# Fitting a minibinder to a SnoaL-like domain

The surface this binder covers, on a SnoaL-like domain from Enterobacterales, combines a hydrophobic patch, a loop rich in arginine, and a polar stretch of strand and helix. The 83-residue minibinder lays two helices across it. All structures here are models, and every effect on binding is a computed estimate that no experiment has checked.

Target sequence: MSDAEALLARFTQFYTTLDAARLVDLPDVYHRDIHFIDPVGEHQGLSSLEAYFQRLISKLNTCCFTLTDIQHHDQQVSVCWQMAYAHPRLRRGALLRLEGISLLRFTEQRIIYQRDYYDMGAMLYEHIPLIGGVILQLKKRLQA

Starting binder: SEQELKKLKKLLRTYEERAEALEKAIKILKKELKKLKAEGASKEEILEQQDRIDAAEVFKDFVEENIEQVEQMIEEAKERMAQ

Backbone model:
Amino acid sequence: MSDAEALLARFTQFYTTLDAARLVDLPDVYHRDIHFIDPVGEHQGLSSLEAYFQRLISKLNTCCFTLTDIQHHDQQVSVCWQMAYAHPRLRRGALLRLEGISLLRFTEQRIIYQRDYYDMGAMLYEHIPLIGGVILQLKKRLQA
Amino acid sequence: SEQELKKLKKLLRTYEERAEALEKAIKILKKELKKLKAEGASKEEILEQQDRIDAAEVFKDFVEENIEQVEQMIEEAKERMAQ
């Protein structure tokens, strides 16, 4: 099993069983100098990432990841995923689905860079069709 | 370092601008909700508008939490430079 395959196995296990108790396992997956970026924020280091995951998990009634398509080349990996989640204030707690892509770089058998791409605007754009000017202004601010 | 602090302050400004834009959008969405109610819109239309407001507020809360985190990182960077 290559280093990349071993890391991807730990990454997959971590995300498919994610809950607050699993956050102790972050150092098994992420390098201490992790740079983690997604549409809502940017985090540097394990302490910042752990705090972010704790905040996210504490707000959700449920969260479950499925990894679907994994491409590996050299020290880089791309992962396609689907997240099933429920937040009490989103659609009154309905089970929602989000699809996204993670771009990963690793060193020393740990992820040192992760950039998540998912469409945050889909939640806003689909639900704000009557205010096109506001949507365009918000889109500009979120993309900056 | 000075370079680290400069990057953090730029990030803070970005998040503050995002929070301000979301606040303005929420005000507009709430104004539209009042119009829908006054015009006798269906229960479904009113609920959909409330869902939009709730989603925008959840996202604004995440941005505001990021502001708090970056502000803490700035203070920690200042303390390291003072030592």
């Amino acid at each position: 099993m290559s280093d990349a395959e071993a890391l991807l196995a730990r990454f997959t296990q971590f995300y498919t069983t994610l809950d607050a108790a699993r956050l102790v396992d972050l150092p098994d997956v992420y390098h201490r100098d992790i740079h983690f970026i997604d549409p809502v924020g940017e985090h540097q280091g394990l302490s910042s990432l752990e705090a972010y995951f704790q905040r996210l998990i504490s707000k959700l009634n449920t969260c479950c990841f499925t990894l679907t398509d994994i491409q590996h080349h050299d020290q880089q990996v791309s992962v396609c995923w689907q997240m099933a989640y429920a937040h009490p204030r989103l659609r009154r707690g309905a089970l929602l689905r989000l699809e996204g892509i993670s771009l990963l770089r690793f060193t020393e058998q740990r992820i040192i860079y992760q950039r998540d791409y998912y469409d945050m605007g889909a939640m806003l754009y689909e639900h704000i069709p009557l205010i096109g000017g506001v949507i365009l202004q918000l889109k500009k601010r979120l993309q900056a | 370092s000075e370079q680290e602090l400069k990057k953090l302050k730029k990030l803070l400004r970005t998040y503050e601008e995002r929070a301000e834009a979301l606040e303005k959008a929420i005000k507009i969405l709430k104004k539209e909700l009042k119009k829908l109610k006054a015009e006798g819109a269906s229960k479904e239309e009113i609920l959909e508008q409330q869902d939009r407001i709730d989603a925008a507020e959840v996202f604004k809360d995440f941005v505001e939490e990021n502001i708090e985190q970056v502000e803490q990182m700035i203070e920690e960077a200042k303390e390291r430079m003072a030592q």

Each mutant is built from, and compared with, the best design so far, called the parent. Numbered residues spelled out in full are the binder's, while three-letter names denote the target's.

## Mutant 1

What follows from changing aspartate 51 to glutamate and aspartate 61 to glutamine, both in helix 2?

Prediction: Binding diminishes sharply. Aspartate 51 forms salt bridges with Arg91 and Arg92, whereas aspartate 61 has no steady partner. The mutant cannot be placed reliably on the target, so its contacts are unknown and neither edit can be singled out. The parent stays.

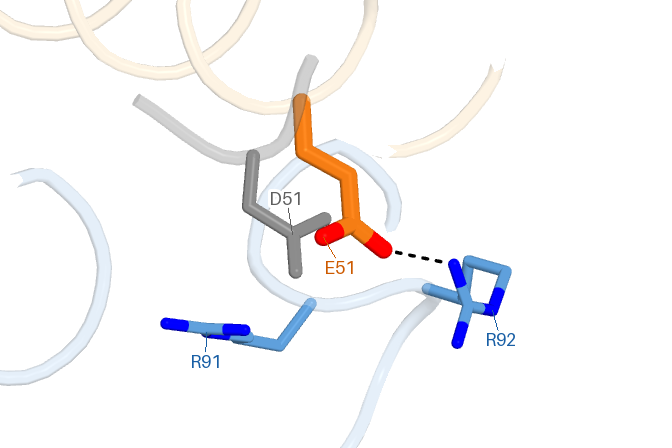
Aspartate 51 to glutamate near Arg91 and Arg92, with the old side chain gray, the new one orange and target residues blue. Throughout, dashed lines are the polar contacts of just the one model drawn; the text goes by what most predictions agree on, which may be fewer bonds.

## Mutant 2

How does methionine 73 to glutamate, in helix 2, affect binding?

Prediction: It gives a large boost. Methionine has no lasting contact, while glutamate hydrogen-bonds to Ser48, plausibly anchoring this end of the helix. Elsewhere, helix 1 gains contacts with Val40 and Gly41, and aspartate 61 picks up a salt bridge to Arg89 as aspartate 54 loses one. This mutant becomes the parent.

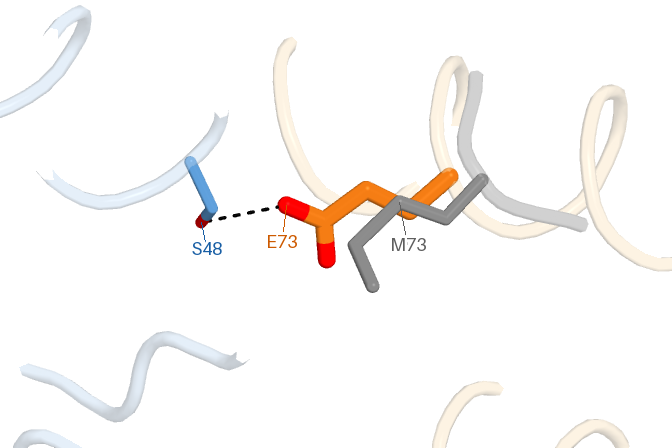
Methionine 73 to glutamate beside Ser48.

## Mutant 3

What if glutamate 17 to aspartate and alanine 25 to methionine (helix 1) accompany glutamate 48 to valine and glutamate 73 to lysine (helix 2)?

Prediction: The set greatly diminishes binding and is dropped. The binder shifts, and lysine 73 only brushes Ser48, so the lost hydrogen bond is one suspect. Methionine 25 and valine 48 merely graze Ile128 and His127, respectively, and position 17 has no stable partner in either form.

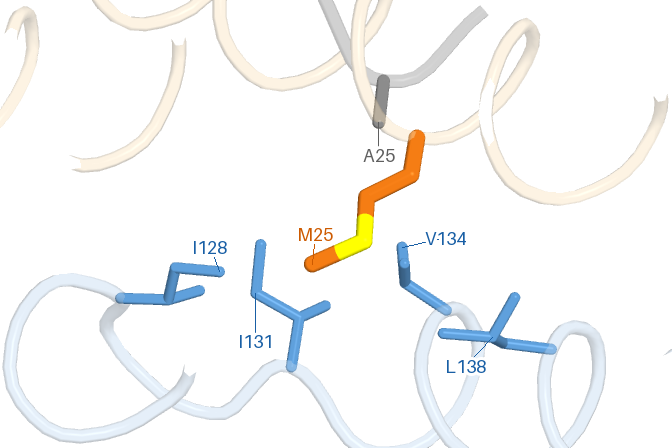
Alanine 25 to methionine, with Ile128, Ile131, Val134 and Leu138.

## Mutant 4

What does phenylalanine 59 to tyrosine do in the middle of helix 2?

Prediction: Binding is essentially unchanged, and the parent stays. Both rings rest against Val40, Met120 and Leu124, so the hydroxyl seems tolerated without adding a partner. Glutamate 57 loses its salt bridge to Arg89 at little apparent cost.

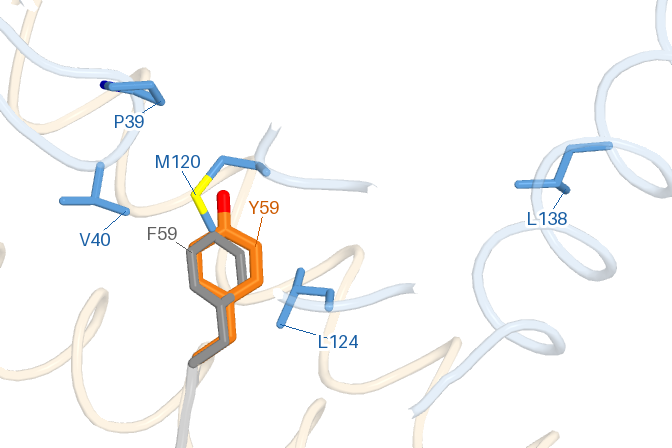
Phenylalanine 59 to tyrosine, with Val40, Met120 and Leu124.

## Mutant 5

How does helix 2 respond to alanine 55 to phenylalanine plus glutamate 65 to glycine?

Prediction: The pair boosts binding and is carried forward. Alanine touches Leu124, whereas the ring reaches Leu90 and Met123, probably burying more nonpolar surface. Glycine gives up salt bridges to Arg55 and Lys59, while helix 1 gains packing on Ile128, Ile131 and Leu142. Each edit's share is unresolved.

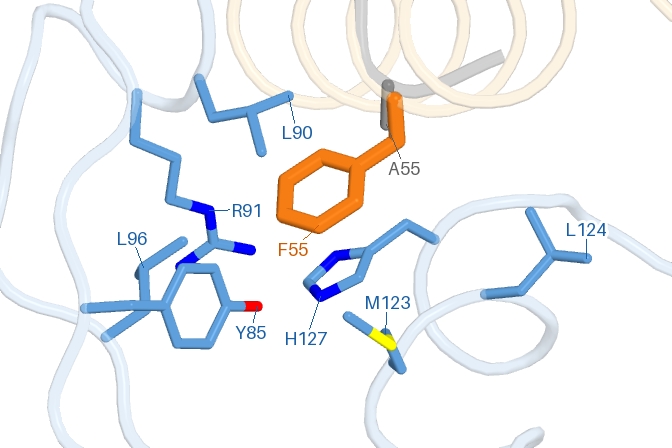
Alanine 55 to phenylalanine, with Leu90, Met123 and Leu124.

## Mutant 6

What comes of phenylalanine 55 to leucine with glutamate 73 to tyrosine, again in helix 2?

Prediction: Binding is much diminished, so the parent stays. Leucine keeps Leu90 and Met123 and adds Leu124, and tyrosine still hydrogen-bonds to Ser48. Although leucine 11 loses touch with Glu42, the contacts hardly explain so large a drop. Ring shape at 55 or charge at 73 may matter.

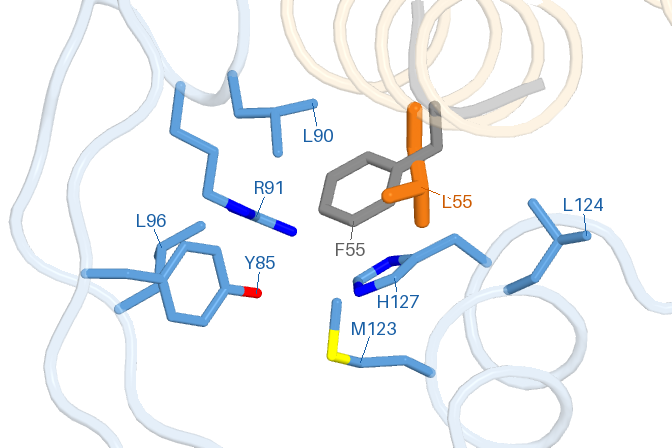
Phenylalanine 55 to leucine, with Leu90, Met123 and Leu124.

## Mutant 7

What is the effect of threonine 14 to arginine in helix 1?

Prediction: Binding holds about level, and the edit is not kept. Threonine skims Arg141, while arginine lies against Ala144 and hydrogen-bonds to its backbone. A bond to the target's last residue, likely exposed to water, may be worth little.

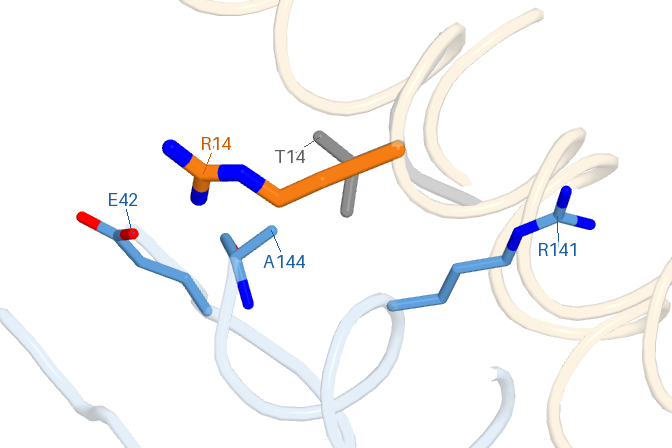
Threonine 14 to arginine, with Arg141 and Ala144.

## Mutant 8

Where does arginine 52 to lysine, in helix 2, leave binding?

Prediction: It makes no clear difference, and the parent stays. Both long, positive side chains lie against His127 and seem interchangeable here. Glutamine 69 also gains packing on Arg55.

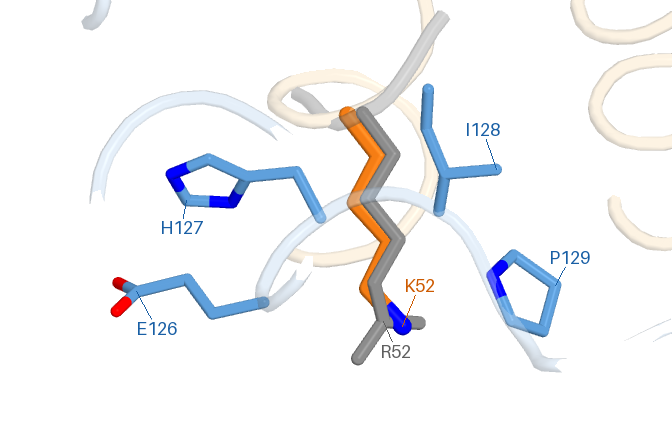
Arginine 52 to lysine beside His127.

## Mutant 9

What happens when arginine 18 to lysine and alanine 25 to isoleucine (helix 1) join arginine 52 to lysine and phenylalanine 59 to tryptophan (helix 2)?

Prediction: Together they boost binding, giving a new parent. Isoleucine packs against Leu138 and Leu142, where alanine only grazes Leu138. Tryptophan extends the contact with Leu124 to Met120, Gly121 and Leu142. Lysine 18 trades backbone hydrogen bonds at Val40, Arg141 and Leu142 for one at Ala144, and lysine 52 exchanges packing on His127 for a bond to the Glu126 backbone. Fuller coverage of the hydrophobic patch is a reasonable explanation, though only the edit at 52 has been tried alone, to no clear effect.

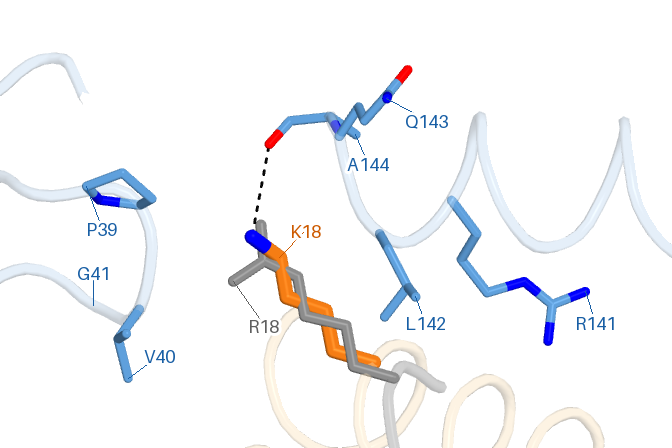
Arginine 18 to lysine, with Val40, Arg141, Leu142 and Ala144.

## Mutant 10

How do glutamate 17 to tyrosine and leucine 22 to tyrosine (helix 1) fare with tryptophan 59 to phenylalanine and glycine 65 to glutamate (helix 2)?

Prediction: They diminish binding and are discarded. Tyrosine 17 loses a faint contact with Arg141, and position 22 moves from Leu142 to Leu124. Phenylalanine gains Met123 but gives up Gly121 and Leu142. Glutamate restores the salt bridges to Arg55 and Lys59, yet thinner packing around Leu142 may outweigh them.

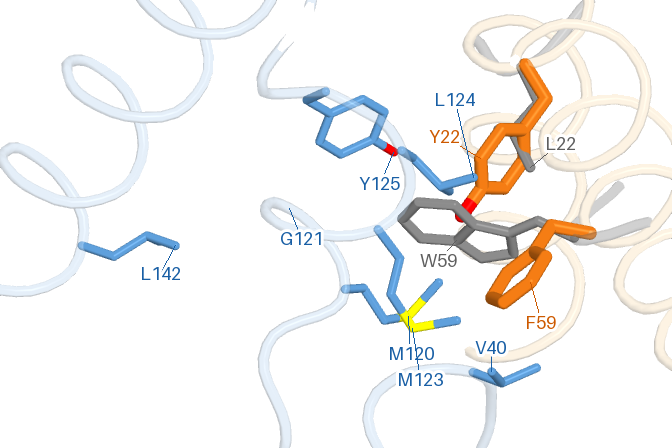
Tryptophan 59 to phenylalanine and leucine 22 to tyrosine, with Met120, Gly121, Leu124 and Leu142.

## Mutant 11

What results from leucine 29 to methionine (helix 1) with leucine 47 to histidine, lysine 52 to leucine and glutamine 69 to methionine (helix 2)?

Prediction: Binding diminishes steeply, and the parent stays. Methionine 29 and leucine 52 add nonpolar contacts around Leu124, but the bond to Glu126 goes. Methionine 69 packs near Ser48 without replacing glutamine's hydrogen bonds to His43, Ser48 and Arg55. Arg92 loses both its packing with position 47 and its salt bridge to aspartate 51. The polar losses probably dominate.

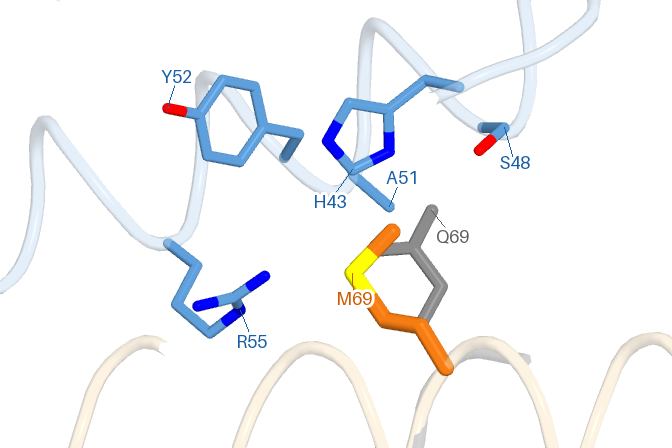
Glutamine 69 to methionine, with His43, Ser48 and Arg55.

## Mutant 12

What does glycine 65 to asparagine do by itself in helix 2?

Prediction: It diminishes binding and is left behind. Asparagine packs against Arg55, which glycine scarcely reaches, but aspartate 61 loses a salt bridge to Lys59 and glutamine 69 loses contact with Ala51. A side chain here may disturb its neighbors' fit.

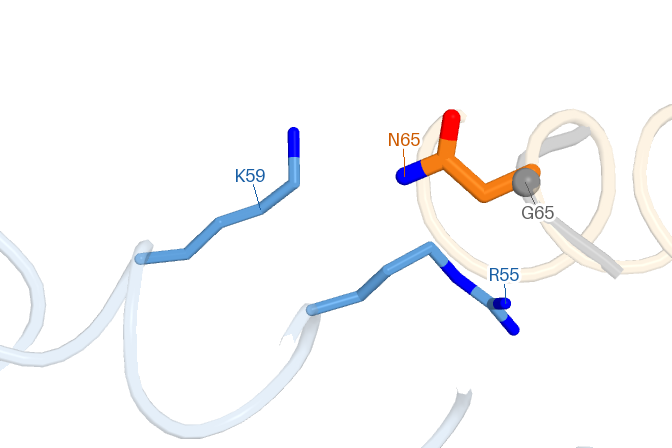
Glycine 65 to asparagine, with Arg55 and Lys59.

## Mutant 13

What about phenylalanine 55 to valine and valine 58 to serine, a turn apart in helix 2?

Prediction: The pair heavily diminishes binding, so the parent stays. Position 55 loses Leu90 and Met120, and position 58 loses His87 and Arg89. Tryptophan 59 also trades Gly121 and Leu124 for Val40 and Tyr118. The smaller side chains likely leave the interface underfilled.

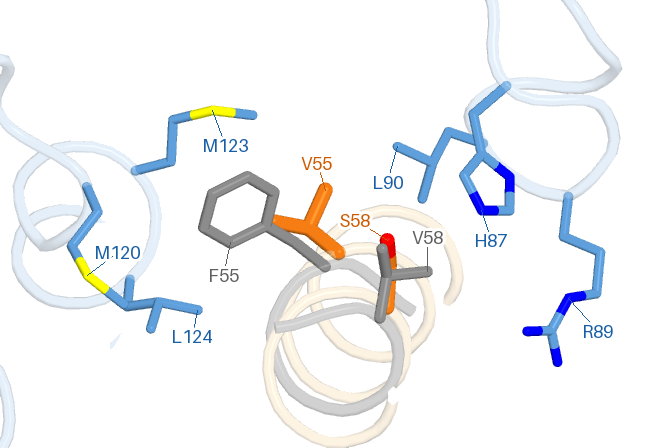
Phenylalanine 55 to valine and valine 58 to serine, with His87, Arg89, Leu90 and Met120.

## Mutant 14

How does phenylalanine 62 to methionine, in helix 2, play out?

Prediction: Binding gets a boost, and this mutant becomes the parent. The ring lies against Leu56 and Lys59, while methionine keeps Leu56 and reaches Val40 and Met120. Its flexible chain may suit this nonpolar site better. Asparagine 66 swaps a bond to the Val40 backbone for packing on Tyr52, and binder contacts with Ile135 and Lys59 lapse.

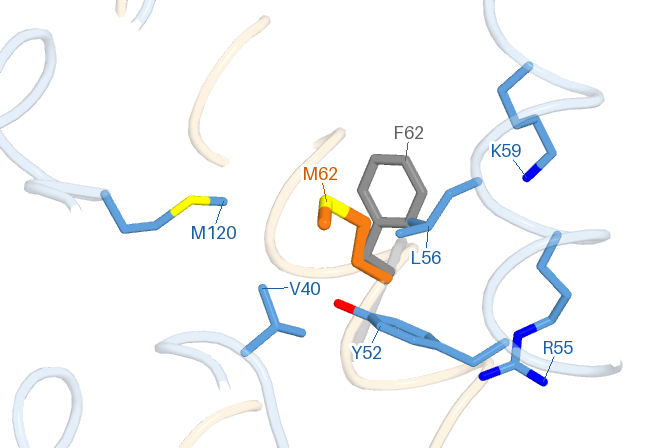
Phenylalanine 62 to methionine, with Val40, Leu56, Lys59 and Met120.

## Mutant 15

What follows from tyrosine 15 to arginine in helix 1 and alanine 56 to arginine in helix 2?

Prediction: Binding diminishes markedly, and both edits are dropped. Arginine 15 keeps the bond to the Glu42 backbone and adds one to His43, but stops packing on Gly41. Arginine 56 reaches Tyr125 as well as Leu124, bringing a charge to the hydrophobic patch, which may be costly. Contacts with Tyr52, His127 and Ala144 are lost elsewhere.

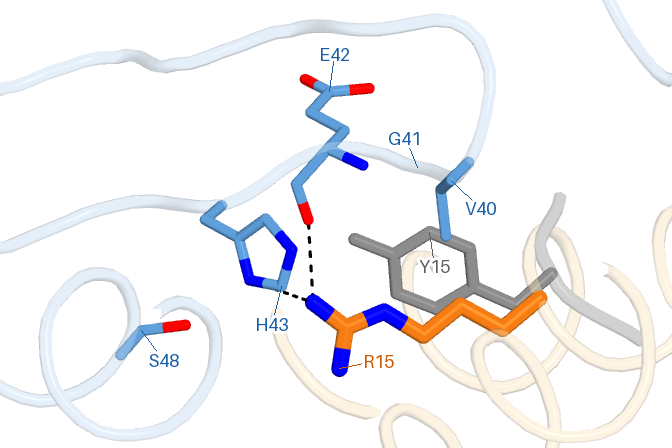
Tyrosine 15 to arginine, with Gly41, Glu42 and His43.

## Mutant 16

How does lysine 24 to phenylalanine (helix 1) combine with glycine 65 to glutamate (helix 2)?

Prediction: The combination diminishes binding, leaving the parent in place. Phenylalanine keeps the contact with Leu138 and removes a positive charge near Arg141, and glutamate again pairs with Arg55 and Lys59. Both look favorable, but contacts with Tyr52, Leu142 and Ala144 disappear. As in mutant 12, a side chain at 65 may unsettle the fit.

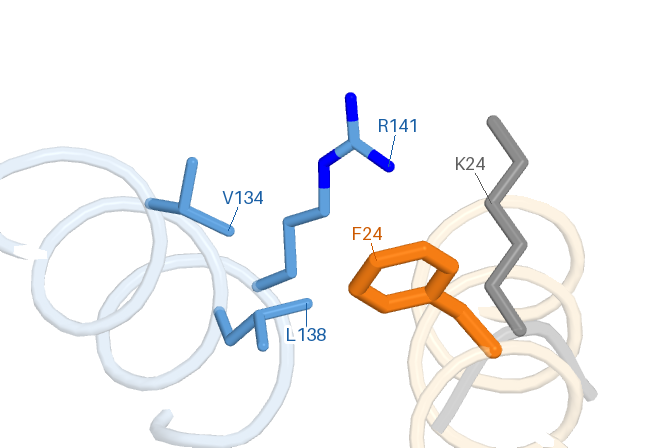
Lysine 24 to phenylalanine, with Leu138 and Arg141.

## Mutant 17

What do aspartate 54 to phenylalanine and glutamate 73 to isoleucine do in helix 2?

Prediction: They strongly diminish binding and are not kept. Like aspartate, the ring only brushes Arg89 and Leu90, now skimming Lys59 and Leu60 too. Isoleucine cannot hydrogen-bond to Ser48, and aspartate 51 loses both arginine salt bridges. Two polar anchors thus appear to give way together.

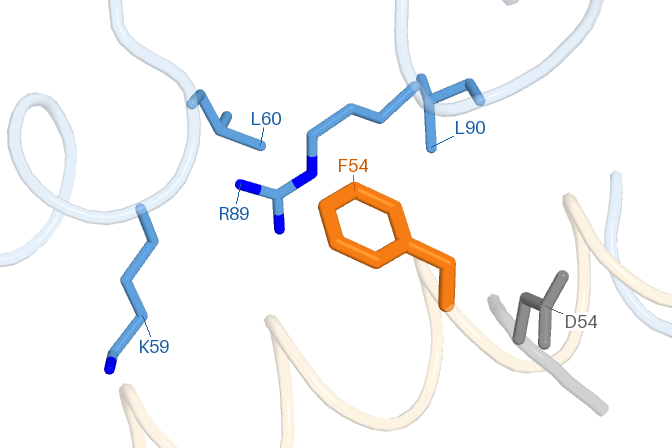
Aspartate 54 to phenylalanine, with Lys59, Leu60, Arg89 and Leu90.

## The resulting design

Mutant 14 is the best overall, carrying the edits of mutants 2, 5 and 9 along with its own. It is predicted to bind far better than the starting design, through a confidently modeled interface.

Final binder: SEQELKKLKKLLRTYEEKAEALEKIIKILKKELKKLKAEGASKEEILEQQDKIDFAEVWKDMVEGNIEQVEQEIEEAKERMAQ

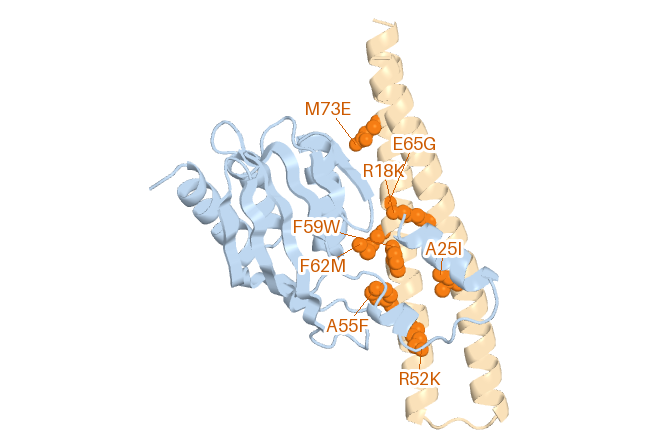
The final complex, with the target pale blue, the binder pale orange and side chains that differ from the start as orange spheres.

## What this target wants

The predictions favor a well-filled nonpolar center: phenylalanine 55, valine 58, tryptophan 59 and methionine 62 over Val40, Leu90, Met120, Met123 and Leu124, with leucine 22 and isoleucine 25 covering Leu142. Around it they favor matched polar groups: aspartate 51 at Arg91 and Arg92, glutamine 69 at His43, Ser48 and Arg55, glutamate 73 at Ser48, and tyrosine 15 at the Glu42 backbone. Position 65 does best as glycine, and 52 accepts arginine or lysine.

The models argue against shrinking 55 and 58, putting arginine at 15 and 56, or replacing the polar anchors with hydrophobic residues. Much of this advice rests on combined edits, with only glutamate 73, methionine 62 and glycine over asparagine at 65 showing an advantage in isolation. An added salt bridge or hydrogen bond does not guarantee better predicted binding, so weigh each edit by what the whole interface gains and loses.